Client: The target is the bacterial flagellar protein FliS: MNIAFARNEYTNTKTNSLSSKAENFEAISFALDQLLNSMQGLRETSDIEQKDSCFEKSLTSIYFLQKCLDFEAGGELAKNLFRVYEFSRQAVLDFVLREKGSENMDKSIEYVTLIKEGWTEIESSL

The starting binder is a nanobody: QVQLQESGGGLVQAGGSLRLSCAASGSISDSDTAGWYRQAPGKQREFVAISYRGATKYAGSVKGRFTISRDNAKNTVYLQMNSLEPEDTAVYYCNVQQGSDMYWGQGTQVTVSA

Structure prediction before any mutation:
Amino acid sequence: MNIAFARNEYTNTKTNSLSSKAENFEAISFALDQLLNSMQGLRETSDIEQKDSCFEKSLTSIYFLQKCLDFEAGGELAKNLFRVYEFSRQAVLDFVLREKGSENMDKSIEYVTLIKEGWTEIESSL
Amino acid sequence: QVQLQESGGGLVQAGGSLRLSCAASGSISDSDTAGWYRQAPGKQREFVAISYRGATKYAGSVKGRFTISRDNAKNTVYLQMNSLEPEDTAVYYCNVQQGSDMYWGQGTQVTVSA
Repeated sequence: MNIAFARNEYTNTKTNSLSSKAENFEAISFALDQLLNSMQGLRETSDIEQKDSCFEKSLTSIYFLQKCLDFEAGGELAKNLFRVYEFSRQAVLDFVLREKGSENMDKSIEYVTLIKEGWTEIESSL
Repeated sequence: QVQLQESGGGLVQAGGSLRLSCAASGSISDSDTAGWYRQAPGKQREFVAISYRGATKYAGSVKGRFTISRDNAKNTVYLQMNSLEPEDTAVYYCNVQQGSDMYWGQGTQVTVSA
């Protein structure tokens, strides 16, 4: 997934985002950072308390990011982002609850990093 | 397509118990993810409990007090909430994921008075 793909997905979503007063570039940027940091934390920590915290933050962030997608306005691009976040959820669940799928965690971290880089570039040009 | 309907919310005094139910309009199996999330006023929706392939996990704030369970024969997901505290006040949402399809309920209000 490249930066142009991530920019297109969130540009469409932003244009037709929910009318909620909480939606903005900062909230989505925070959720992307939290998801990335928590997935990396899951890969790196042996501390059970920190691992539980990272697990909770991963799921909460994925939920928020999927909720921000506008399928009516975003169409196929919003569906592609939804699938990336679904892949991330599955990777986190398998890693934490089934103790497998480290390769998929690494791929998920890569995809979310690309999305975050694309989002940061859009945010700075607004 | 799966529709989810929560029930069992309401007003309860601190220390009390409630059992939330989430009826699914279609079949659910152990390979499907089922969970509960909650949203307090002015806060983001947060994870509460999840059931996935025979494993369960809870948010630290509810561990030991809440129990997720499911009855796949009845296509129903439950959240037993014991020793409720005012901080548990929120709208509780049921979630089911079947492959790439994700379903949410409309939510049920839980209010815990001091």

How does it sit?

Consultant: It lies against the target's helices, using framework residues as well as its CDR loops. Numbering sequentially along each chain, binder F47 and I50 cover target F55, CDR2 runs past target L93, L97 and R98, and binder K57 forms a salt bridge with target D52. CDR3 reaches target F82, E86 and R89. These complexes are models, and every binding outcome is a prediction drawn from them, not a measurement. Each variant is compared with the reference, the best design so far.

Client: Binder A55, in CDR2, rests against target L97. What does A to F at position 55 do?

Consultant: It gives a predicted loss, and the starting design remains the reference. The variant has no reliable modeled placement, so crowding by the larger ring is only a guess.

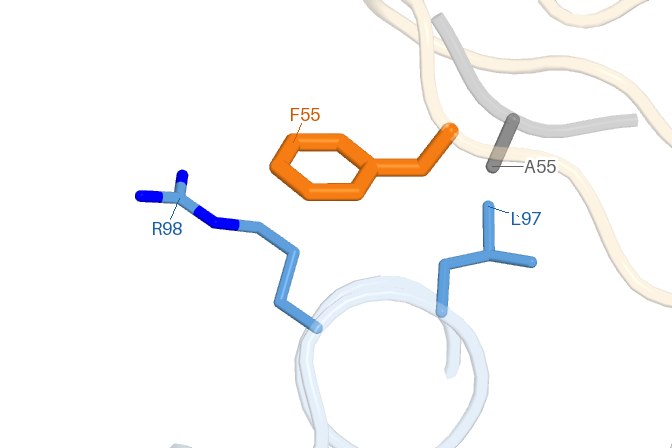
A to F at position 55 near target L97 and R98, with the old side chain gray, the new one orange and target residues blue. The close-ups each come from a single predicted structure, whose polar contacts are dashed; a bond that most other predictions lack is treated as absent in the text.

Client: In CDR3, Q97 hydrogen-bonds to target E86 and R89. How about Q to Y at position 97?

Consultant: Predicted binding is essentially unchanged, so the reference stays. The tyrosine lies against target E86 and R89 and hydrogen-bonds to target Q66. Binder T33 gains a bond to target R89, while binder Y52 loses one to target Q90. These exchanges may cancel out.

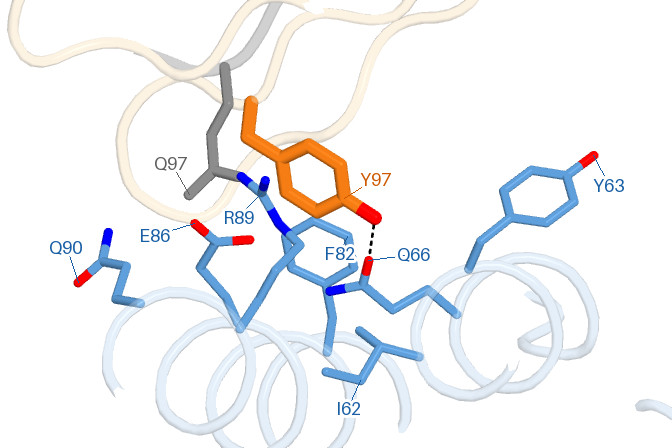
Q to Y at position 97, with target Q66, E86 and R89.

Client: Suppose Q to Y at position 97 comes with I to L at position 28, Y to E at position 58 and S to A at position 100. Binder I28 has no lasting contact, Y58 grazes target E56, and S100 grazes target F82 and E86.

Consultant: The combination is favored by the calculation and becomes the reference. Binder Y97 leans on target R89 and binder A100 on target F82, while L28 and E58 make no persistent contact. A methyl group plausibly suits the phenylalanine ring better than a hydroxyl, but no single mutation can take the credit.

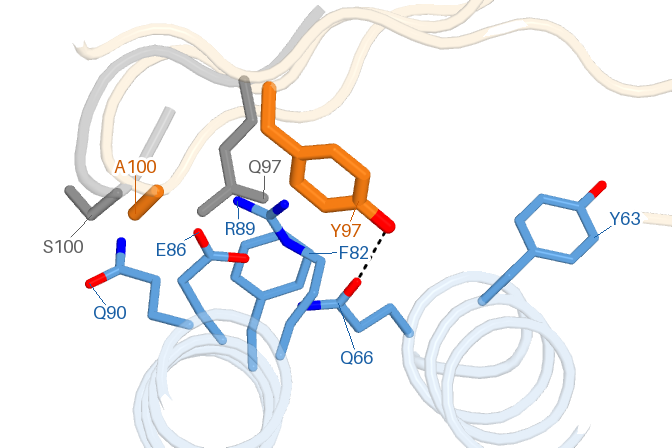
Q to Y at position 97 and S to A at position 100, with target F82, E86 and R89.

Client: With Y97 now leaning on target R89, what about Y to W at position 97?

Consultant: This is predicted to stabilize the complex, and it is carried forward. Tryptophan keeps target R89 and also reaches target L59, I62 and Y63, while binder D101 gains a salt bridge with target K67. The broader ring probably covers a hydrophobic patch that tyrosine leaves open.

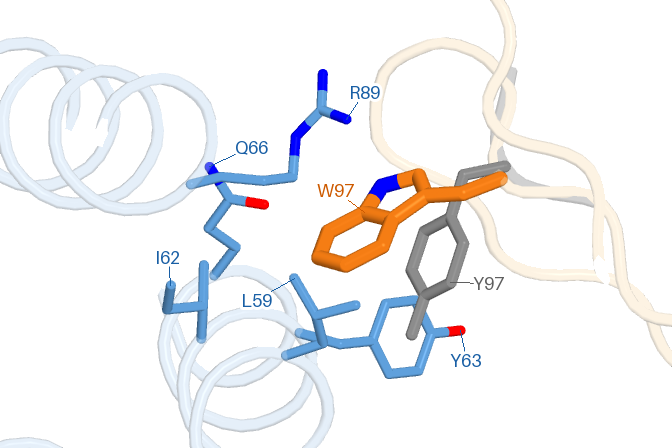
Y to W at position 97, with the old binder overlaid on the new pose beside target L59, I62, Y63 and R89.

Client: Binder A55 now touches target L97 and R98. What happens with A to Y at position 55?

Consultant: Predicted binding is reduced, and alanine stays. Tyrosine meets the same neighbors, but binder W97 loses target I62, binder D101 loses its salt bridge, and binder F47 loses a backbone hydrogen bond to target E56. Extra bulk here may nudge the whole binder out of position.

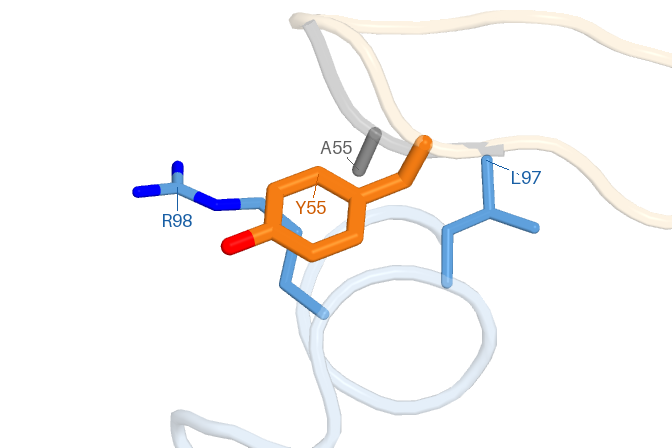
A to Y at position 55, beside target L97 and R98.

Client: M102, in CDR3, sits against target Y63. How does M to I at position 102 fare?

Consultant: The calculation disfavors it, so methionine is kept. Isoleucine still touches target Y63, yet the binder again loses the W97 contact with target I62 and the D101 salt bridge. A branched side chain may fit less easily than flexible methionine.

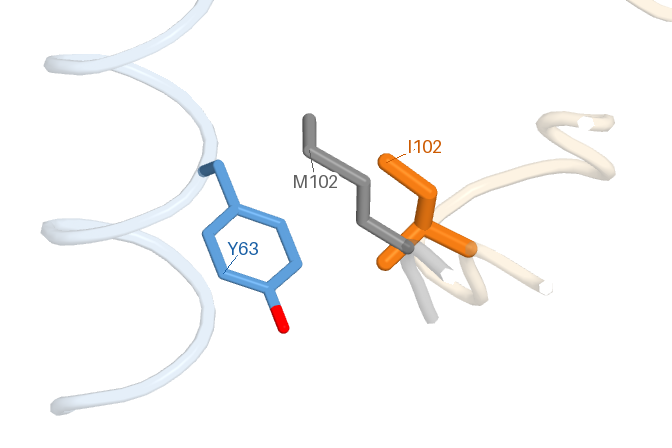
M to I at position 102, beside target Y63.

Client: Take T to R at position 33, Y to H at position 52, R to Q at position 53 and A to I at position 59. Binder T33 hydrogen-bonds to target R89, Y52 contacts target L93, R53 is near target R98, and A59 brushes target D52.

Consultant: Together they bring a large predicted loss and are dropped. No dependable pose emerges. An arginine at position 33 could repel target R89, but any of these mutations might be responsible.

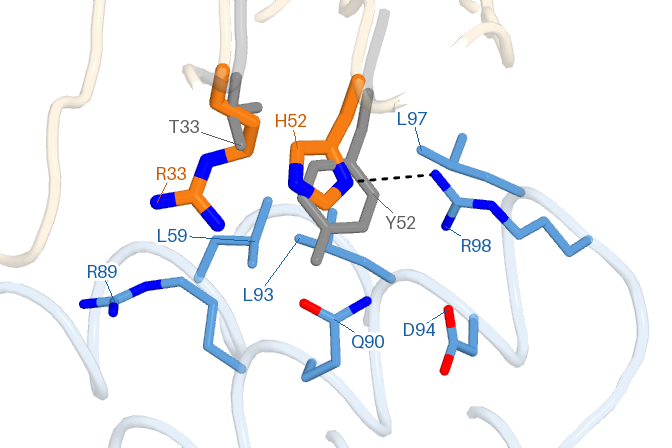
Y to H at position 52 and T to R at position 33, with target R89, Q90 and L93.

Client: W97 spans target L59, I62, Y63 and R89. What if it reverts, with W to Q at position 97?

Consultant: That is predicted to destabilize the complex, so tryptophan stays. Glutamine retains only target R89, which supports the idea that covering the hydrophobic patch matters.

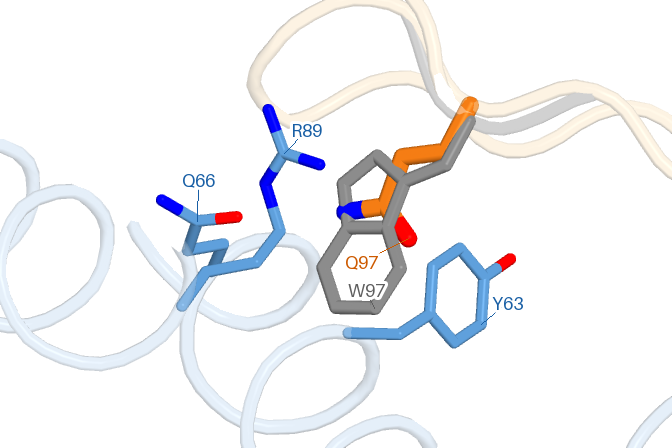
W to Q at position 97, with the old binder overlaid on the new pose near target Y63, Q66 and R89.

Client: Binder Y52 lies on target L93. What does Y to P at position 52 do?

Consultant: Predicted binding is sharply reduced, and the reference holds. The model finds no convincing placement. Proline removes the aromatic ring and restricts the backbone, so it may distort CDR2.

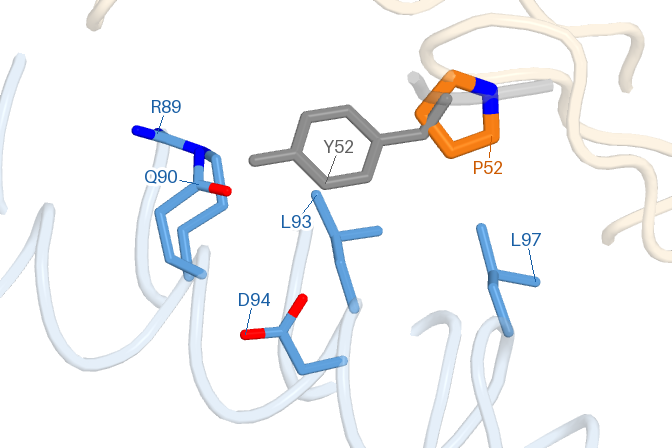
Y to P at position 52, near target L93, D94 and L97.

Client: And Y to F at position 52, at that same contact with target L93?

Consultant: There is a predicted loss, so tyrosine is retained. Phenylalanine still lies on target L93. The hydroxyl seems to matter, though it has no steady hydrogen bond to the target in the reference, so the contacts don't explain why.

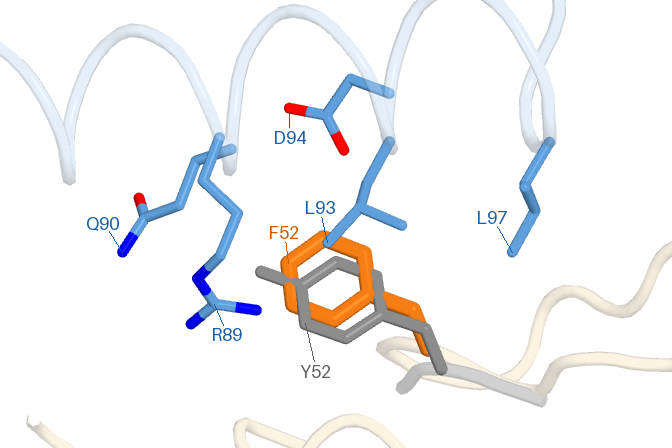
Y to F at position 52, near target Q90, L93 and D94.

Client: How does A to F at position 55 behave in the current reference, where alanine touches target L97 and R98?

Consultant: It is disfavored by the calculation and set aside. The ring keeps both neighbors and binder Y52 gains target L97, but binder W97 loses target I62. As with tyrosine, bulk at position 55 appears to disturb packing farther away.

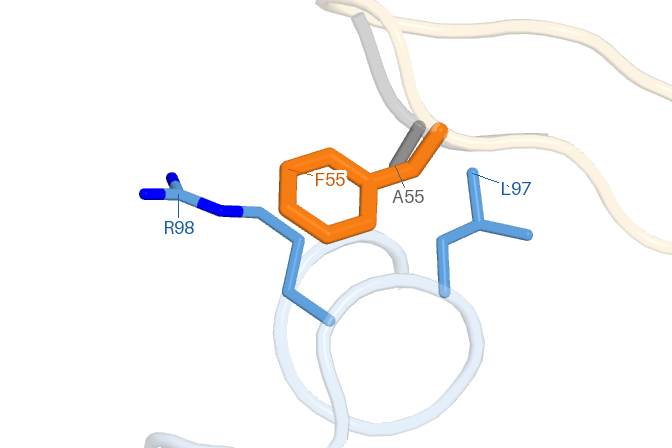
A to F at position 55, beside target L97 and R98.

Client: Consider Y to E at position 52, R to Y at position 53, T to N at position 56 and W to Y at position 97. Binder Y52 touches target L93, R53 is near target R98, T56 skims target L97, and W97 covers the hydrophobic patch and target R89.

Consultant: The set is predicted to destabilize the complex and is not kept. Binder E52 forms a salt bridge with target R98, Y53 has no stable contact, and N56 still skims target L97. Binder Y97 touches target R89 and bonds to target Q66 but leaves the patch. Lost packing may outweigh the new polar contacts, though the mutations aren't separated.

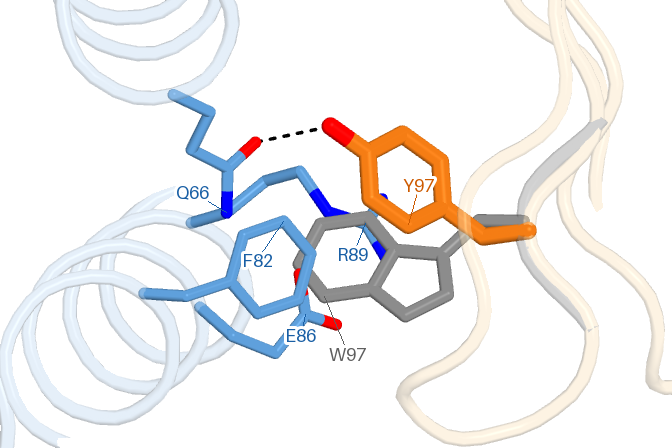
W to Y at position 97, with the old binder overlaid on the new pose near target Q66, E86 and R89.

Client: Binder E58, in CDR2, has no lasting target contact. What about E to D at position 58?

Consultant: Predicted binding is improved, making this the new reference. Aspartate has no lasting contact either, but binder Y52 and R53 now meet target R98, and the backbone of binder M102 hydrogen-bonds to target Y63. The effect is presumably indirect, perhaps through how the loop settles.

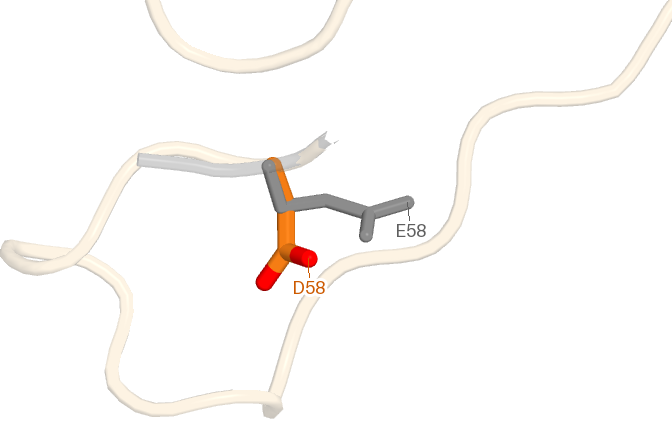
E to D at position 58, with no target residue close enough to be drawn.

Client: A100 rests on target F82. What comes of A to P at position 100?

Consultant: The calculation shows no clear preference, so alanine stays. Proline keeps target F82 and adds a backbone hydrogen bond to target K67. Either compact, nonpolar residue seems to fit.

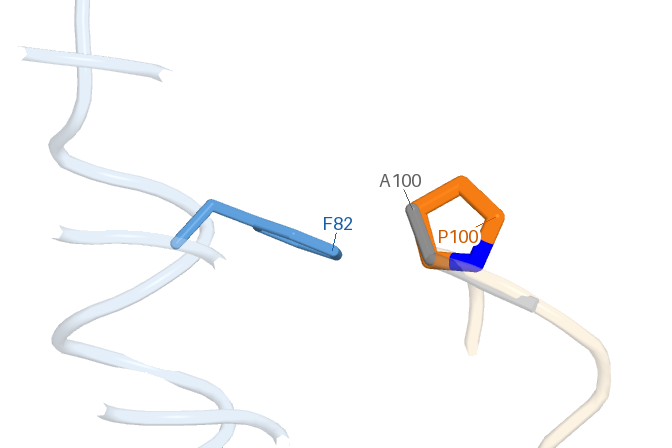
A to P at position 100, beside target F82.

Client: Back at W97, which covers target L59, I62, Y63 and R89, how does W to I at position 97 fare?

Consultant: It produces a large predicted loss, and tryptophan remains. Isoleucine touches only target R89, and the binder shifts, losing the D101 salt bridge and the M102 backbone bond. Being hydrophobic is apparently not enough without the reach of a broad ring.

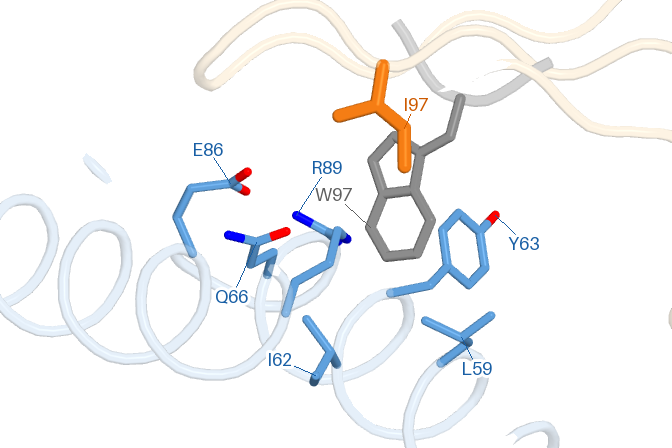
W to I at position 97, with target L59, I62, Y63 and R89.

Client: T33, in CDR1, hydrogen-bonds to target R89. What about T to N at position 33?

Consultant: Predicted binding is about the same, and threonine is kept. Asparagine preserves the bond and also touches target L93. Either small polar side chain can probably serve the arginine.

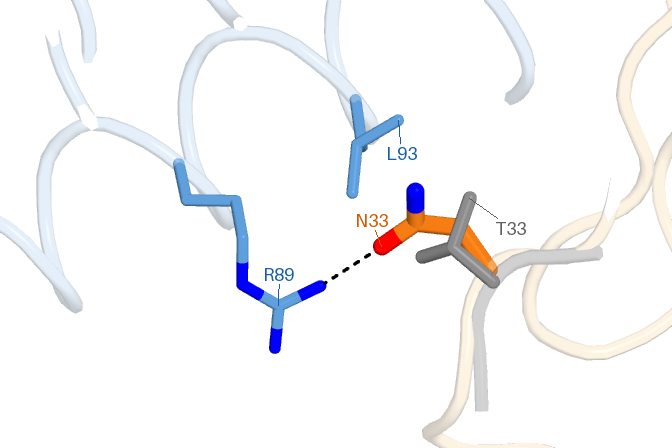
T to N at position 33, with target R89 and L93.

Client: Binder T56 only skims target L97. What does T to S at position 56 do?

Consultant: It brings neither a clear predicted gain nor a loss, so the reference stands. Serine makes the same glancing contact. A few contacts shuffle elsewhere, but threonine's methyl group appears to contribute little.

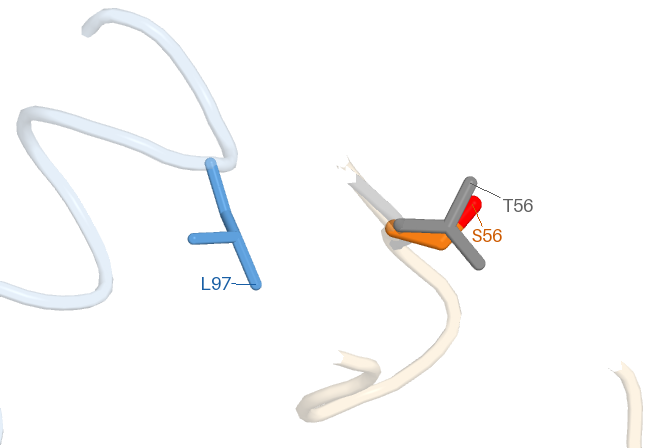
T to S at position 56, near target L97.

Client: What about S to A at position 51, A to M at position 55, A to S at position 59 and A to I at position 100? Binder S51 grazes target L97, A55 rests on it, A59 brushes target D52, and A100 touches target F82.

Consultant: Predicted binding is reduced, and the set is dropped. Binder A51 has no steady contact, M55 meets target L97 and R98, and I100 keeps target F82. Binder S59 hydrogen-bonds to target D52, but binder K57 loses its salt bridge there. Bulk at position 55 would fit the earlier pattern, though this variant cannot isolate it.

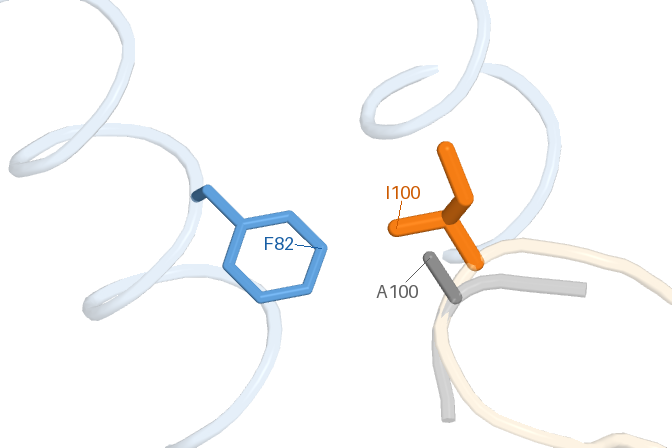
A to I at position 100, beside target F82.

Client: Which design comes out best overall?

Consultant: The reference that gained aspartate at position 58: QVQLQESGGGLVQAGGSLRLSCAASGSLSDSDTAGWYRQAPGKQREFVAISYRGATKDAGSVKGRFTISRDNAKNTVYLQMNSLEPEDTAVYYCNVWQGADMYWGQGTQVTVSA

Relative to the start, it carries I to L at position 28, Y to D at position 58, Q to W at position 97 and S to A at position 100. The predicted gain is large, although confidence in the modeled interface is only moderate.

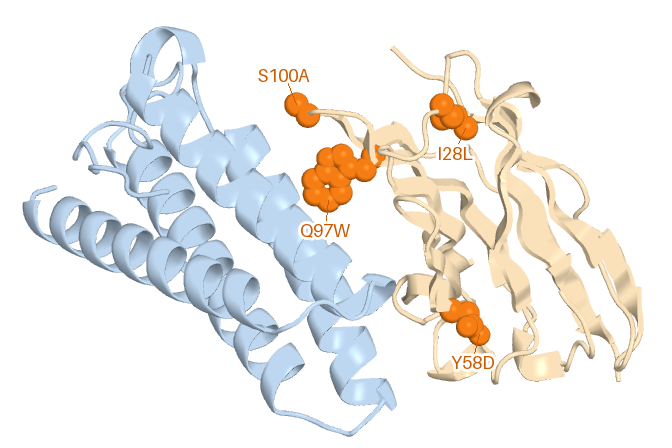
The whole final complex, with the target pale blue, the binder pale orange and the side chains that differ from the start as orange spheres.

Client: So what does this target want from a binder?

Consultant: The predictions favor a broad aromatic side chain, tryptophan, at binder position 97, spanning target L59, I62, Y63 and R89. They also favor tyrosine at 52 against target L93, alanine at 55 beside target L97, methionine at 102 on target Y63, and aspartate over glutamate at 58. Threonine or asparagine suits position 33 near target R89, and alanine or proline suits position 100 on target F82.

Binder F47 and I50 cover target F55, while binder K57 and D101 pair with target D52 and K67, though none of these binder residues is varied. The calculation argues against smaller side chains at 97, bulky rings at 55, proline or phenylalanine at 52, and isoleucine at 102.